Student: The target is a RES domain-containing protein from Pseudomonadota: MRVYRITAPAYVGRALSGEGAARFPGRWNSAGTRVAYTASSASLAILEMLVHVDRRAVPADRRLLTFEVPDDAIAALDKRPRGWDRLPYSAEVRRAGDAWVRGGASLALRVPSAVVRHEHNVLINPAHARFAEIRLLADEPLALDARLFECDD

The starting minibinder is: MSIEEKLKILASSNFMASKWIDYEKDDEEERNEYIKEIEEYLGPDLDYEIIPKKDYLQVSVNK

Computed backbone of the complex, before any changes:
């Protein structure tokens, strides 16, 4: 399965380290738990970024990374935790992600996107024994259509 | 959106986040005060970039 992540050029070699999320938690992890967040499509990766970006604030040098994750290394959530799409992030959702990492059940976990509810993000456990099976397939300039940044004055 | 709200978004994003922090053109004192505030909030351990421009700071966080 192909998964997608946008990063700075200097961080390509450690894009899946999960160190940033361990320091400042995301939706599916607590502080101290390393999780790498990827999207199931390039368009979802762009939208997940754009919800946290001021207009025209995307640096011109961003990279779109494509990784291959073995299909048999990807688990799905059994049930959506209550509050999975809530802001601020739900404690139950953080605990679900933490438990998945600690248990070592899979290399990757497919989770719903709160940004595009019919689509999924893919969590990567960088401490999993199968982590070295992930391959970088592409490292390309992030190209964004200029019409995404047209401001209403 | 306040600088405090922008810093909270930068810190809590699941993916890359980037914000502009406006300051008066060529106001080095205001620019330096904002840089200090950003560095104190994000801390030394988070991967971020602060790129000064003529009248704003471009702040990007990589997770």
């Amino acid at each position: 399965m192909r998964v997608y992540r946008i990063t700075a050029p200097a961080y390509v070699g450690r894009a899946l380290s999960g160190e940033g999320a361990a320091r400042f938690p995301g939706r599916w992890n607590s502080a101290g738990t390393r999780v790498a967040y990827t999207a199931s499509s390039a368009s979802l990766a762009i939208l997940e970024m754009l919800v946290h970006v001021d207009r025209r604030a995307v640096p011109a040098d961003r990279r779109l990374l494509t990784f291959e994750v073995p299909d048999d290394a990807i688990a799905a959530l059994d049930k959506r935790p209550r509050g999975w799409d809530r802001l601020p992030y739900s404690a139950e959702v953080r605990r679900a992600g933490d438990a998945w990492v600690r248990g070592g059940a899979s290399l990757a976990l497919r989770v719903p996107s709160a940004v595009v509810r019919h689509e999924h993000n893919v969590l990567i456990n960088p401490a999993h024994a199968r982590f070295a099976e992930i391959r970088l397939l592409a490292d390309e300039p992030l190209a964004l259509d200029a019409r995404l940044f047209e401001c209403d004055d | 959106m306040s600088i405090e709200e922008k810093l909270k978004i930068l810190a809590s994003s699941n993916f890359m986040a980037s914000k502009w922090i406006d300051y008066e053109k060529d106001d080095e004192e205001e620019r330096n005060e904002y840089i200090k505030e950003i560095e104190e909030y994000l801390g030394p351990d988070l991967d971020y970039e602060i790129i000064p421009k003529k009248d704003y700071l471009q702040v990007s966080v990589n997770k």

Where do they meet?

Tutor: All structures and binding outcomes here are computed, not measured. The binder's loop sets N14 against target R27 and Y37, and F15 among target Y37, T38, E48 and N121. Its first strand pairs with the backbone of target H52 and D54, while its first helix touches target F24. Binder D47 and E49 form salt bridges with target R14 and R62. Each variant is compared with the parent, the best design so far.

Student: Binder D45, in a loop, rests against target R23. Does binding get worse or better with D45E?

Tutor: Most likely neither, so the parent stays. The longer glutamate adds a salt bridge with target R23, without evident benefit.

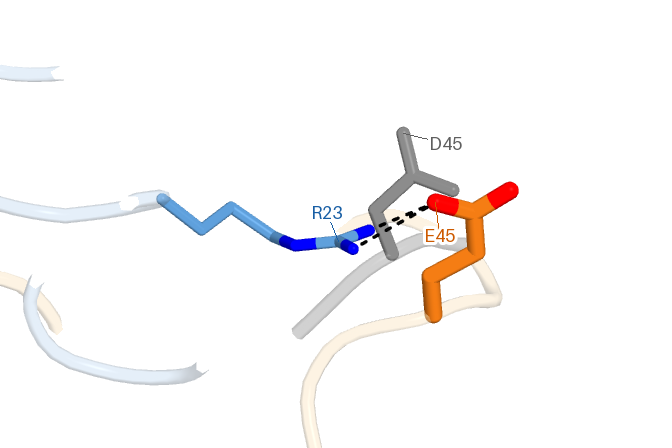
D45E beside target R23, with the old side chain gray, the new one orange and target residues blue. The close-ups each come from a single predicted structure, whose polar contacts are dashed; the text follows the consensus of the predictions, so the two can differ.

Student: Binder A11, in the first helix, touches target F24. Does A11V leave binding unchanged?

Tutor: No, predicted binding goes up, and this becomes the parent. Valine still meets target F24 and probably covers the ring better. Elsewhere, binder A17 replaces I9 against target H52, and binder K6 loses its salt bridge to target D54.

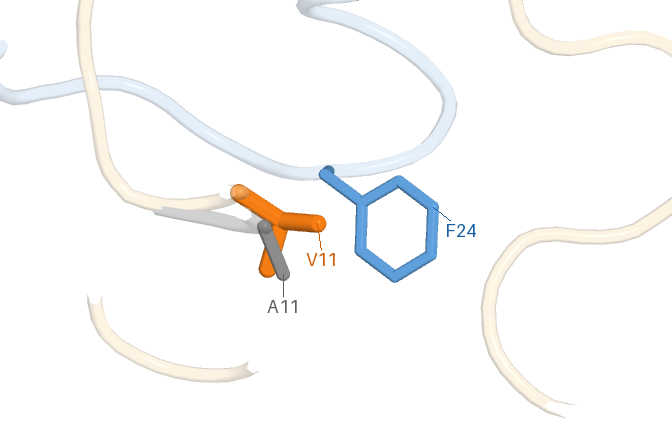
A11V beside target F24.

Student: Binder Y41, in the second helix, also touches target F24. Binder E49, in the second strand, pairs with target R62 near the like-charged target D61. Any binding benefit from Y41Q/E49Q?

Tutor: None. It's a large predicted liability, and no reliable bound arrangement emerges. Losing aromatic packing, a charge pair or both could be responsible.

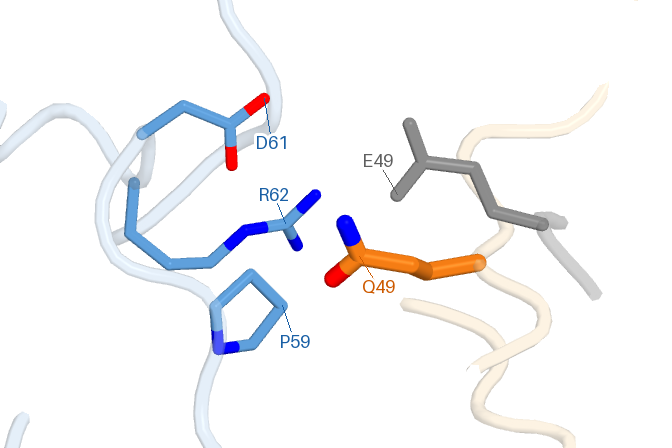
E49Q with target P59, D61 and R62.

Student: Binder L42, in the second helix, hydrogen-bonds through its backbone to target R23. Does L42G favour binding or disfavour it?

Tutor: Disfavours it, in the model. Glycine only grazes target F24, and binder K63 stops packing against that ring. Removing leucine may loosen both the helix and its surroundings.

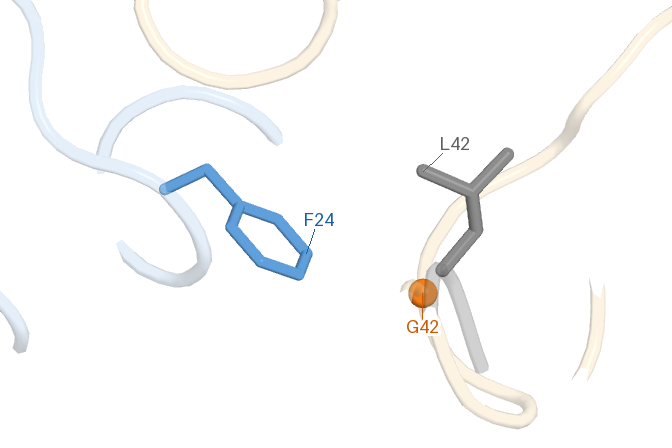
L42G beside target F24.

Student: In this parent, binder D45 has no lasting target contact. Does D45E now weaken or strengthen the grip?

Tutor: Neither, the predicted grip is essentially unchanged. Glutamate finds no stable partner either, and the parent stays.

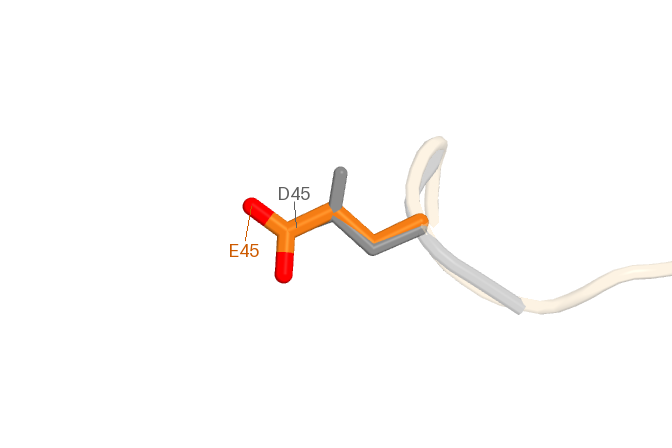
D45E, with no target residue close enough to draw.

Student: Binder F15 sits among target Y37, T38, E48 and N121, while binder N62, in the third strand, brushes target R5, T7, A8 and Y11. Is binding worse or better with F15L/N62Y?

Tutor: Worse, most likely. Tyrosine gains packing and a hydrogen bond to target R62, but leucine no longer reaches target N121. An underfilled pocket may be the cost, though the substitutions aren't separated.

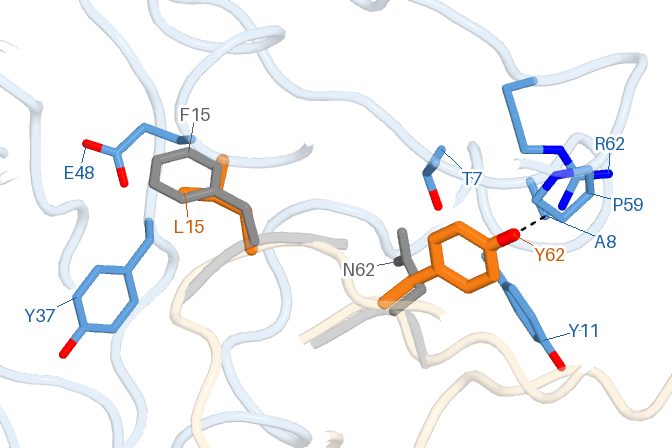
F15L/N62Y with target T7, A8, Y11, Y37, E48 and R62.

Student: With binder D45 still free of the target and N62 only brushing it, does D45E/N62D leave binding unchanged?

Tutor: No, computed binding goes up, and both substitutions enter the parent. Aspartate settles against target T7 and Y11 and hydrogen-bonds to the backbone of target A8. Since D45E alone is neutral on the same parent, this closer fit probably supplies the gain.

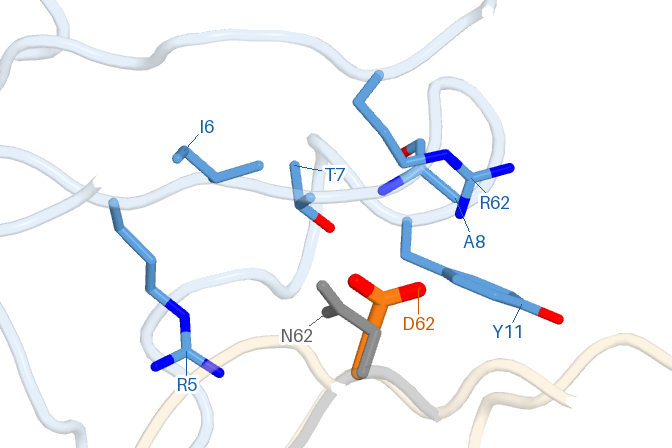
N62D with target R5, T7, A8 and Y11.

Student: Binder N14 hydrogen-bonds to the backbone of target R27 and touches target Y37. Any binding benefit from N14M?

Tutor: None. It's a predicted liability. Methionine lies against target G26, R27 and Y37 but loses the hydrogen bond, which extra packing apparently cannot replace.

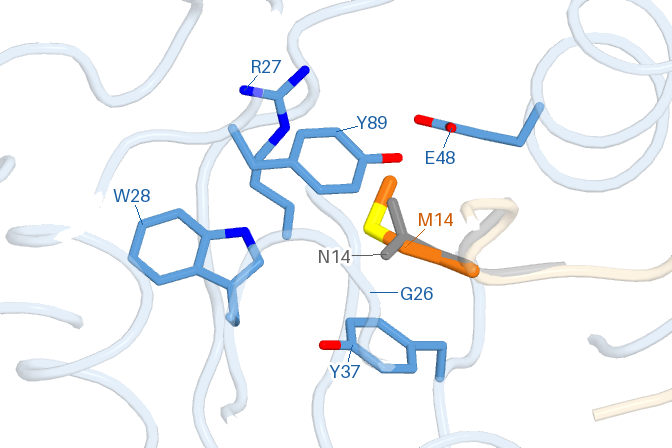
N14M with target G26, R27 and Y37.

Student: Binder I9, in the first helix, has no consistent contact, while F15 fills the pocket of target Y37, T38, A39, E48 and N121. Does I9H/F15Q favour binding or disfavour it?

Tutor: Strongly disfavours it, by prediction. Histidine just skims target H52, and glutamine keeps only target E48. Losing the buried ring is the likelier cause, although neither substitution appears alone.

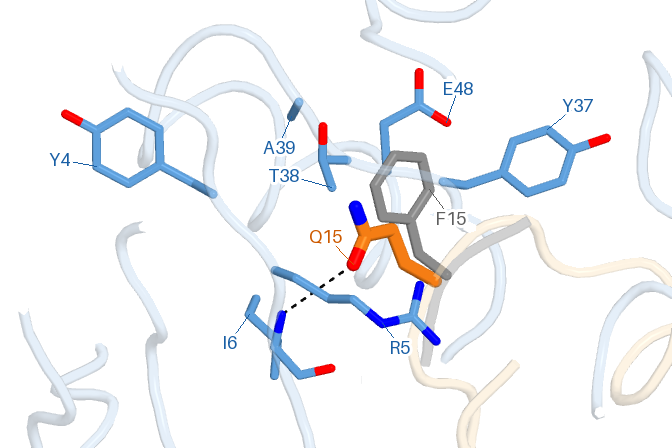
F15Q with target Y37, T38, A39 and E48.

Student: In that same pocket, does F15W weaken or strengthen the binder's grip?

Tutor: Weakens it, the model suggests. Tryptophan keeps all of phenylalanine's partners and adds a hydrogen bond to target E48, so the contacts don't explain the drop. The bigger ring may fit less comfortably.

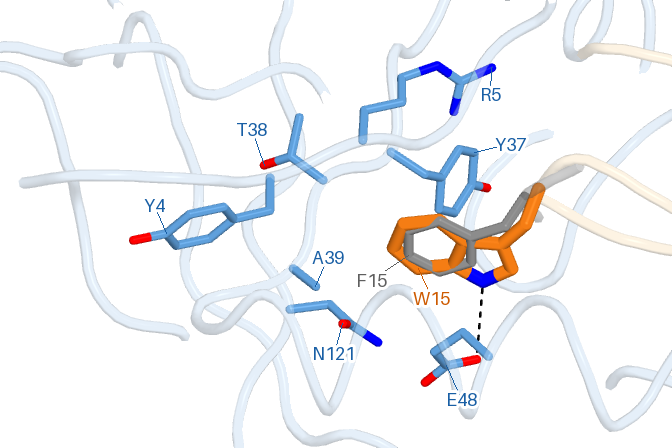
F15W with target Y37, T38, A39, E48 and N121.

Student: Binder A17, in the first strand, touches target H52. Binder D47, in the second, touches target Y11 and pairs with target R14. Does binding get worse or better with A17H/D47Q?

Tutor: Much worse, most likely. Histidine bonds to the backbone of target H52, but binder S18 loses its own backbone bond there. Glutamine trades the salt bridge for a bond to the backbone of target R14. Disturbed strand pairing and lost charge could both matter.

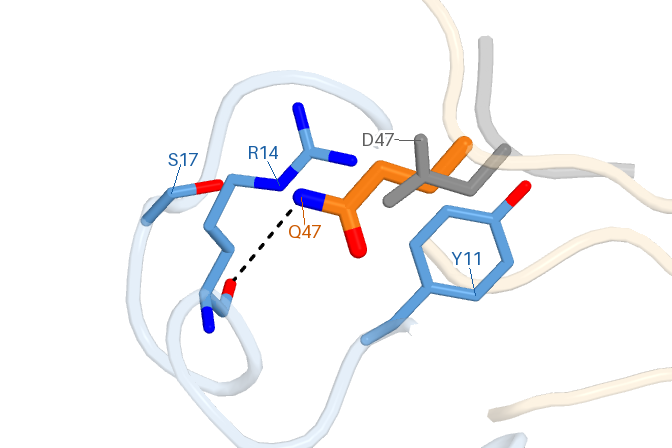
D47Q with target Y11, R14 and S17.

Student: Binder D47 and E49 pair with target R14 and R62. Any binding benefit from D47E/E49Q?

Tutor: No predicted benefit, no harm, so the parent stays. Glutamate preserves the bridge to target R14, and glutamine hydrogen-bonds to target R62. The charge at binder position 49 seems dispensable here, which casts suspicion on Y41Q in the earlier pair without isolating it.

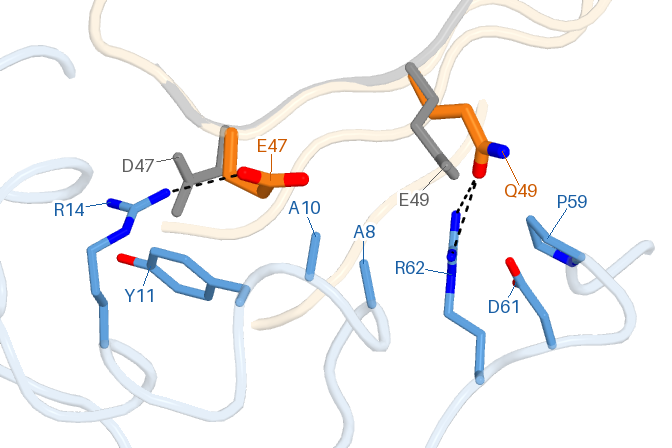
D47E/E49Q with target Y11, R14, D61 and R62.

Student: F15L/D47N changes the binder's ring beside target Y37 and its acid facing target R14. Does that favour binding or disfavour it?

Tutor: Heavily disfavours it in the prediction, which yields no dependable complex. A smaller pocket residue and a missing charge might undermine two anchors at once.

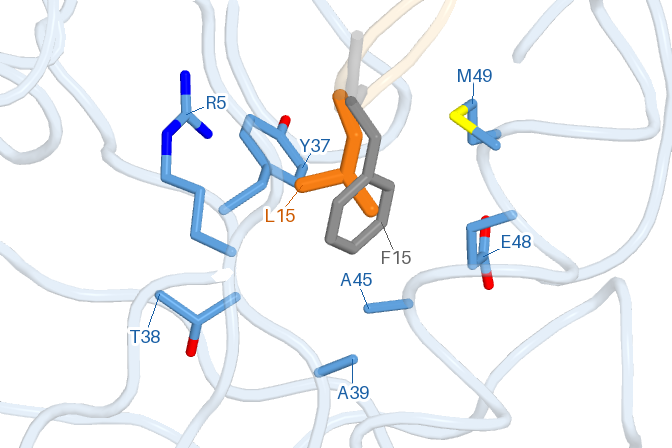
F15L with target Y37, T38, A39, E48 and M49.

Student: Binder V11 leans on target F24. Does V11W weaken or strengthen the grip?

Tutor: It is expected to weaken it greatly, and the binder can't be placed with confidence. Valine improves on alanine, but tryptophan probably exceeds the available room.

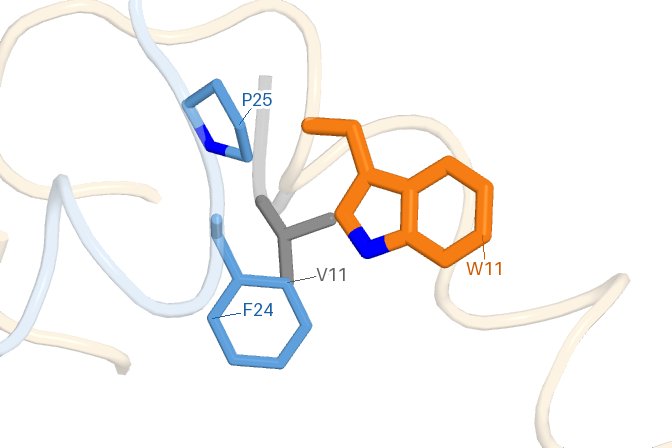
V11W beside target F24 and P25.

Student: Binder F15 occupies its pocket, and binder L42 now lightly touches target R23 and F24. Is binding worse or better with F15Y/L42K?

Tutor: Far worse, most likely, with no trustworthy arrangement to inspect. Burying a hydroxyl could be costly, as could putting a charge in leucine's place.

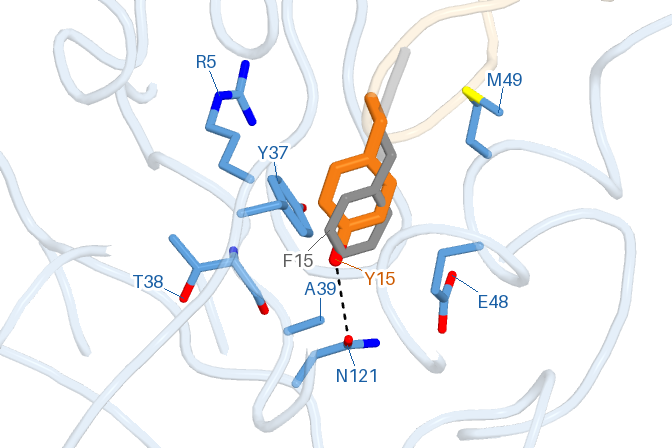
F15Y with target Y37, T38, E48 and N121.

Student: Binder W20, in the first strand, lies against target D54 and A57, with its backbone bonded to that aspartate. Does W20A leave binding unchanged?

Tutor: No, predicted binding goes up sharply, making this the parent. Alanine keeps the backbone bond and touches target R56. Binder D22 gains a salt bridge to that arginine, and binder S18 reaches target P59. Shedding bulk may let the strand seat better, even though binder K6 now sits near the like-charged target R56.

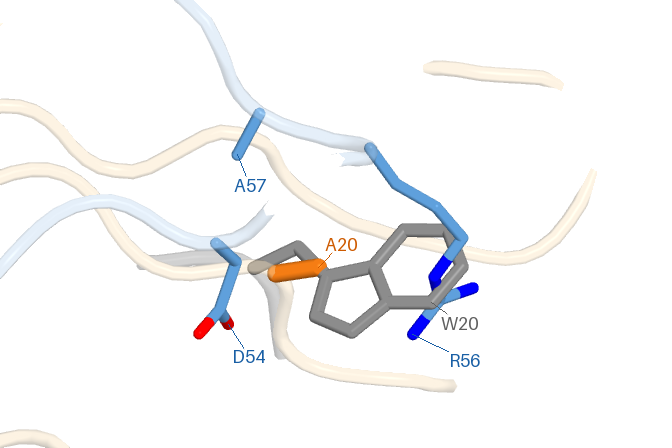
W20A with target D54, R56 and A57.

Student: Binder N14 bonds to the backbone of target R27, and binder Q58, in the third strand, touches target A57. Any binding benefit from N14W/Q58L?

Tutor: None. It's a severe liability in the model. Leucine keeps the contact with target A57. Tryptophan spreads over target G26, R27, Y37, E48 and N121 and bonds to target Y89, but loses the backbone bond. That echoes N14M, though Q58L may contribute.

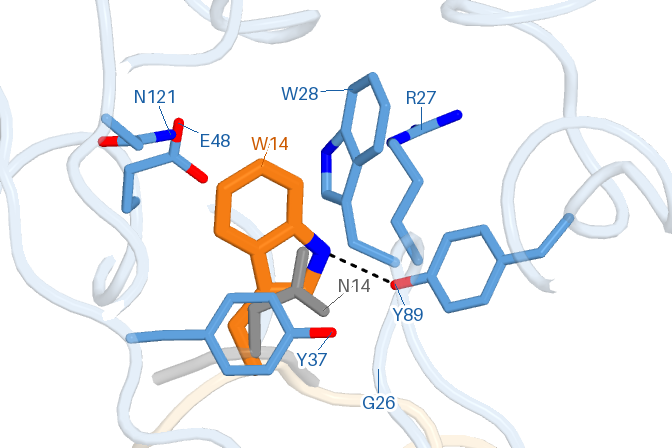
N14W with target G26, R27, Y37, E48, Y89 and N121.

Student: Binder V11 meets target F24, and binder N14 meets target R27 and Y37. Does V11Y/N14M favour binding or disfavour it?

Tutor: Greatly disfavours it, as computed, leaving the binder's placement uncertain. This plausibly combines crowding at position 11 with a lost hydrogen bond at 14.

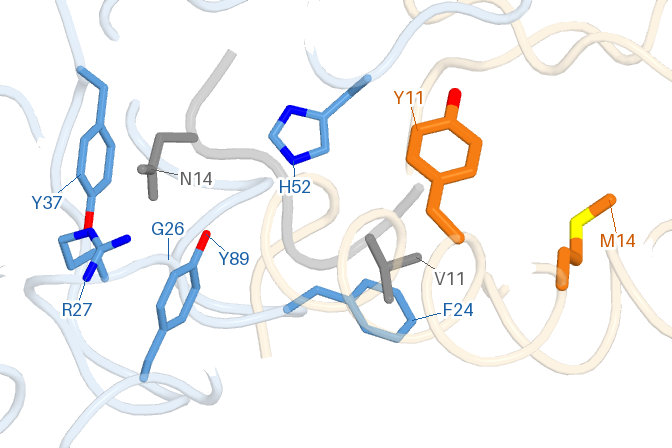
V11Y/N14M laid onto the earlier design's pose, with target F24, R27, Y37 and Y89.

Student: Binder S18 pairs backbones with target H52 and D54, bonds to target A57 and touches target V53 and P59. Binder Y56, in the third strand, rests on target R56 and bonds to its backbone. Does S18T/Y56G weaken or strengthen the grip?

Tutor: Weakens it, by prediction. Threonine preserves serine's hydrogen bonds, whereas glycine loses hold of the target. The missing tyrosine and a floppier strand are plausible causes, but S18T isn't cleared.

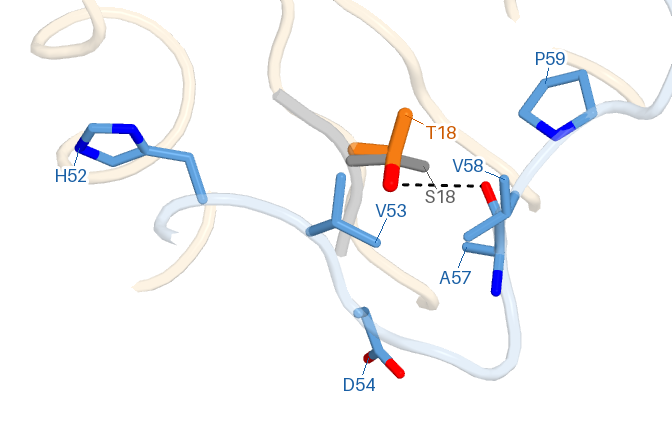
S18T with target H52, V53, D54, A57 and P59.

Student: Which design is best overall?

Tutor: The one carrying A11V/W20A/D45E/N62D, predicted to bind far better than the start and with a confidently modelled interface: MSIEEKLKILVSSNFMASKAIDYEKDDEEERNEYIKEIEEYLGPELDYEIIPKKDYLQVSVDK

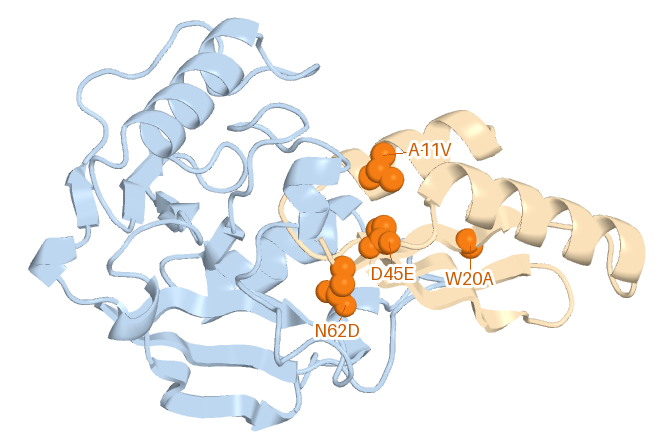
The final complex, with the target pale blue, the binder pale orange and side chains that differ from the start as orange spheres.

Student: What does this target want from a binder?

Tutor: In the binder's loop, the predictions favour phenylalanine at 15 for the pocket around target Y37 and E48, and asparagine at 14 to bond with the backbone of target R27. They favour a modest hydrophobic residue, valine, at binder position 11 against target F24. The first strand does best with its backbone paired to target H52 and D54 and a small side chain at 20. Aspartate suits binder position 62, beside target T7, A8 and Y11, while D45E seems merely carried along.

Less certainly, since the evidence comes from paired substitutions, they favour an acid at binder position 47 facing target R14, and keeping binder Y41 and Y56. They argue against large aromatics at binder position 11, glycine at 42, and any of the replacements tried for N14 or F15, even those that add contacts.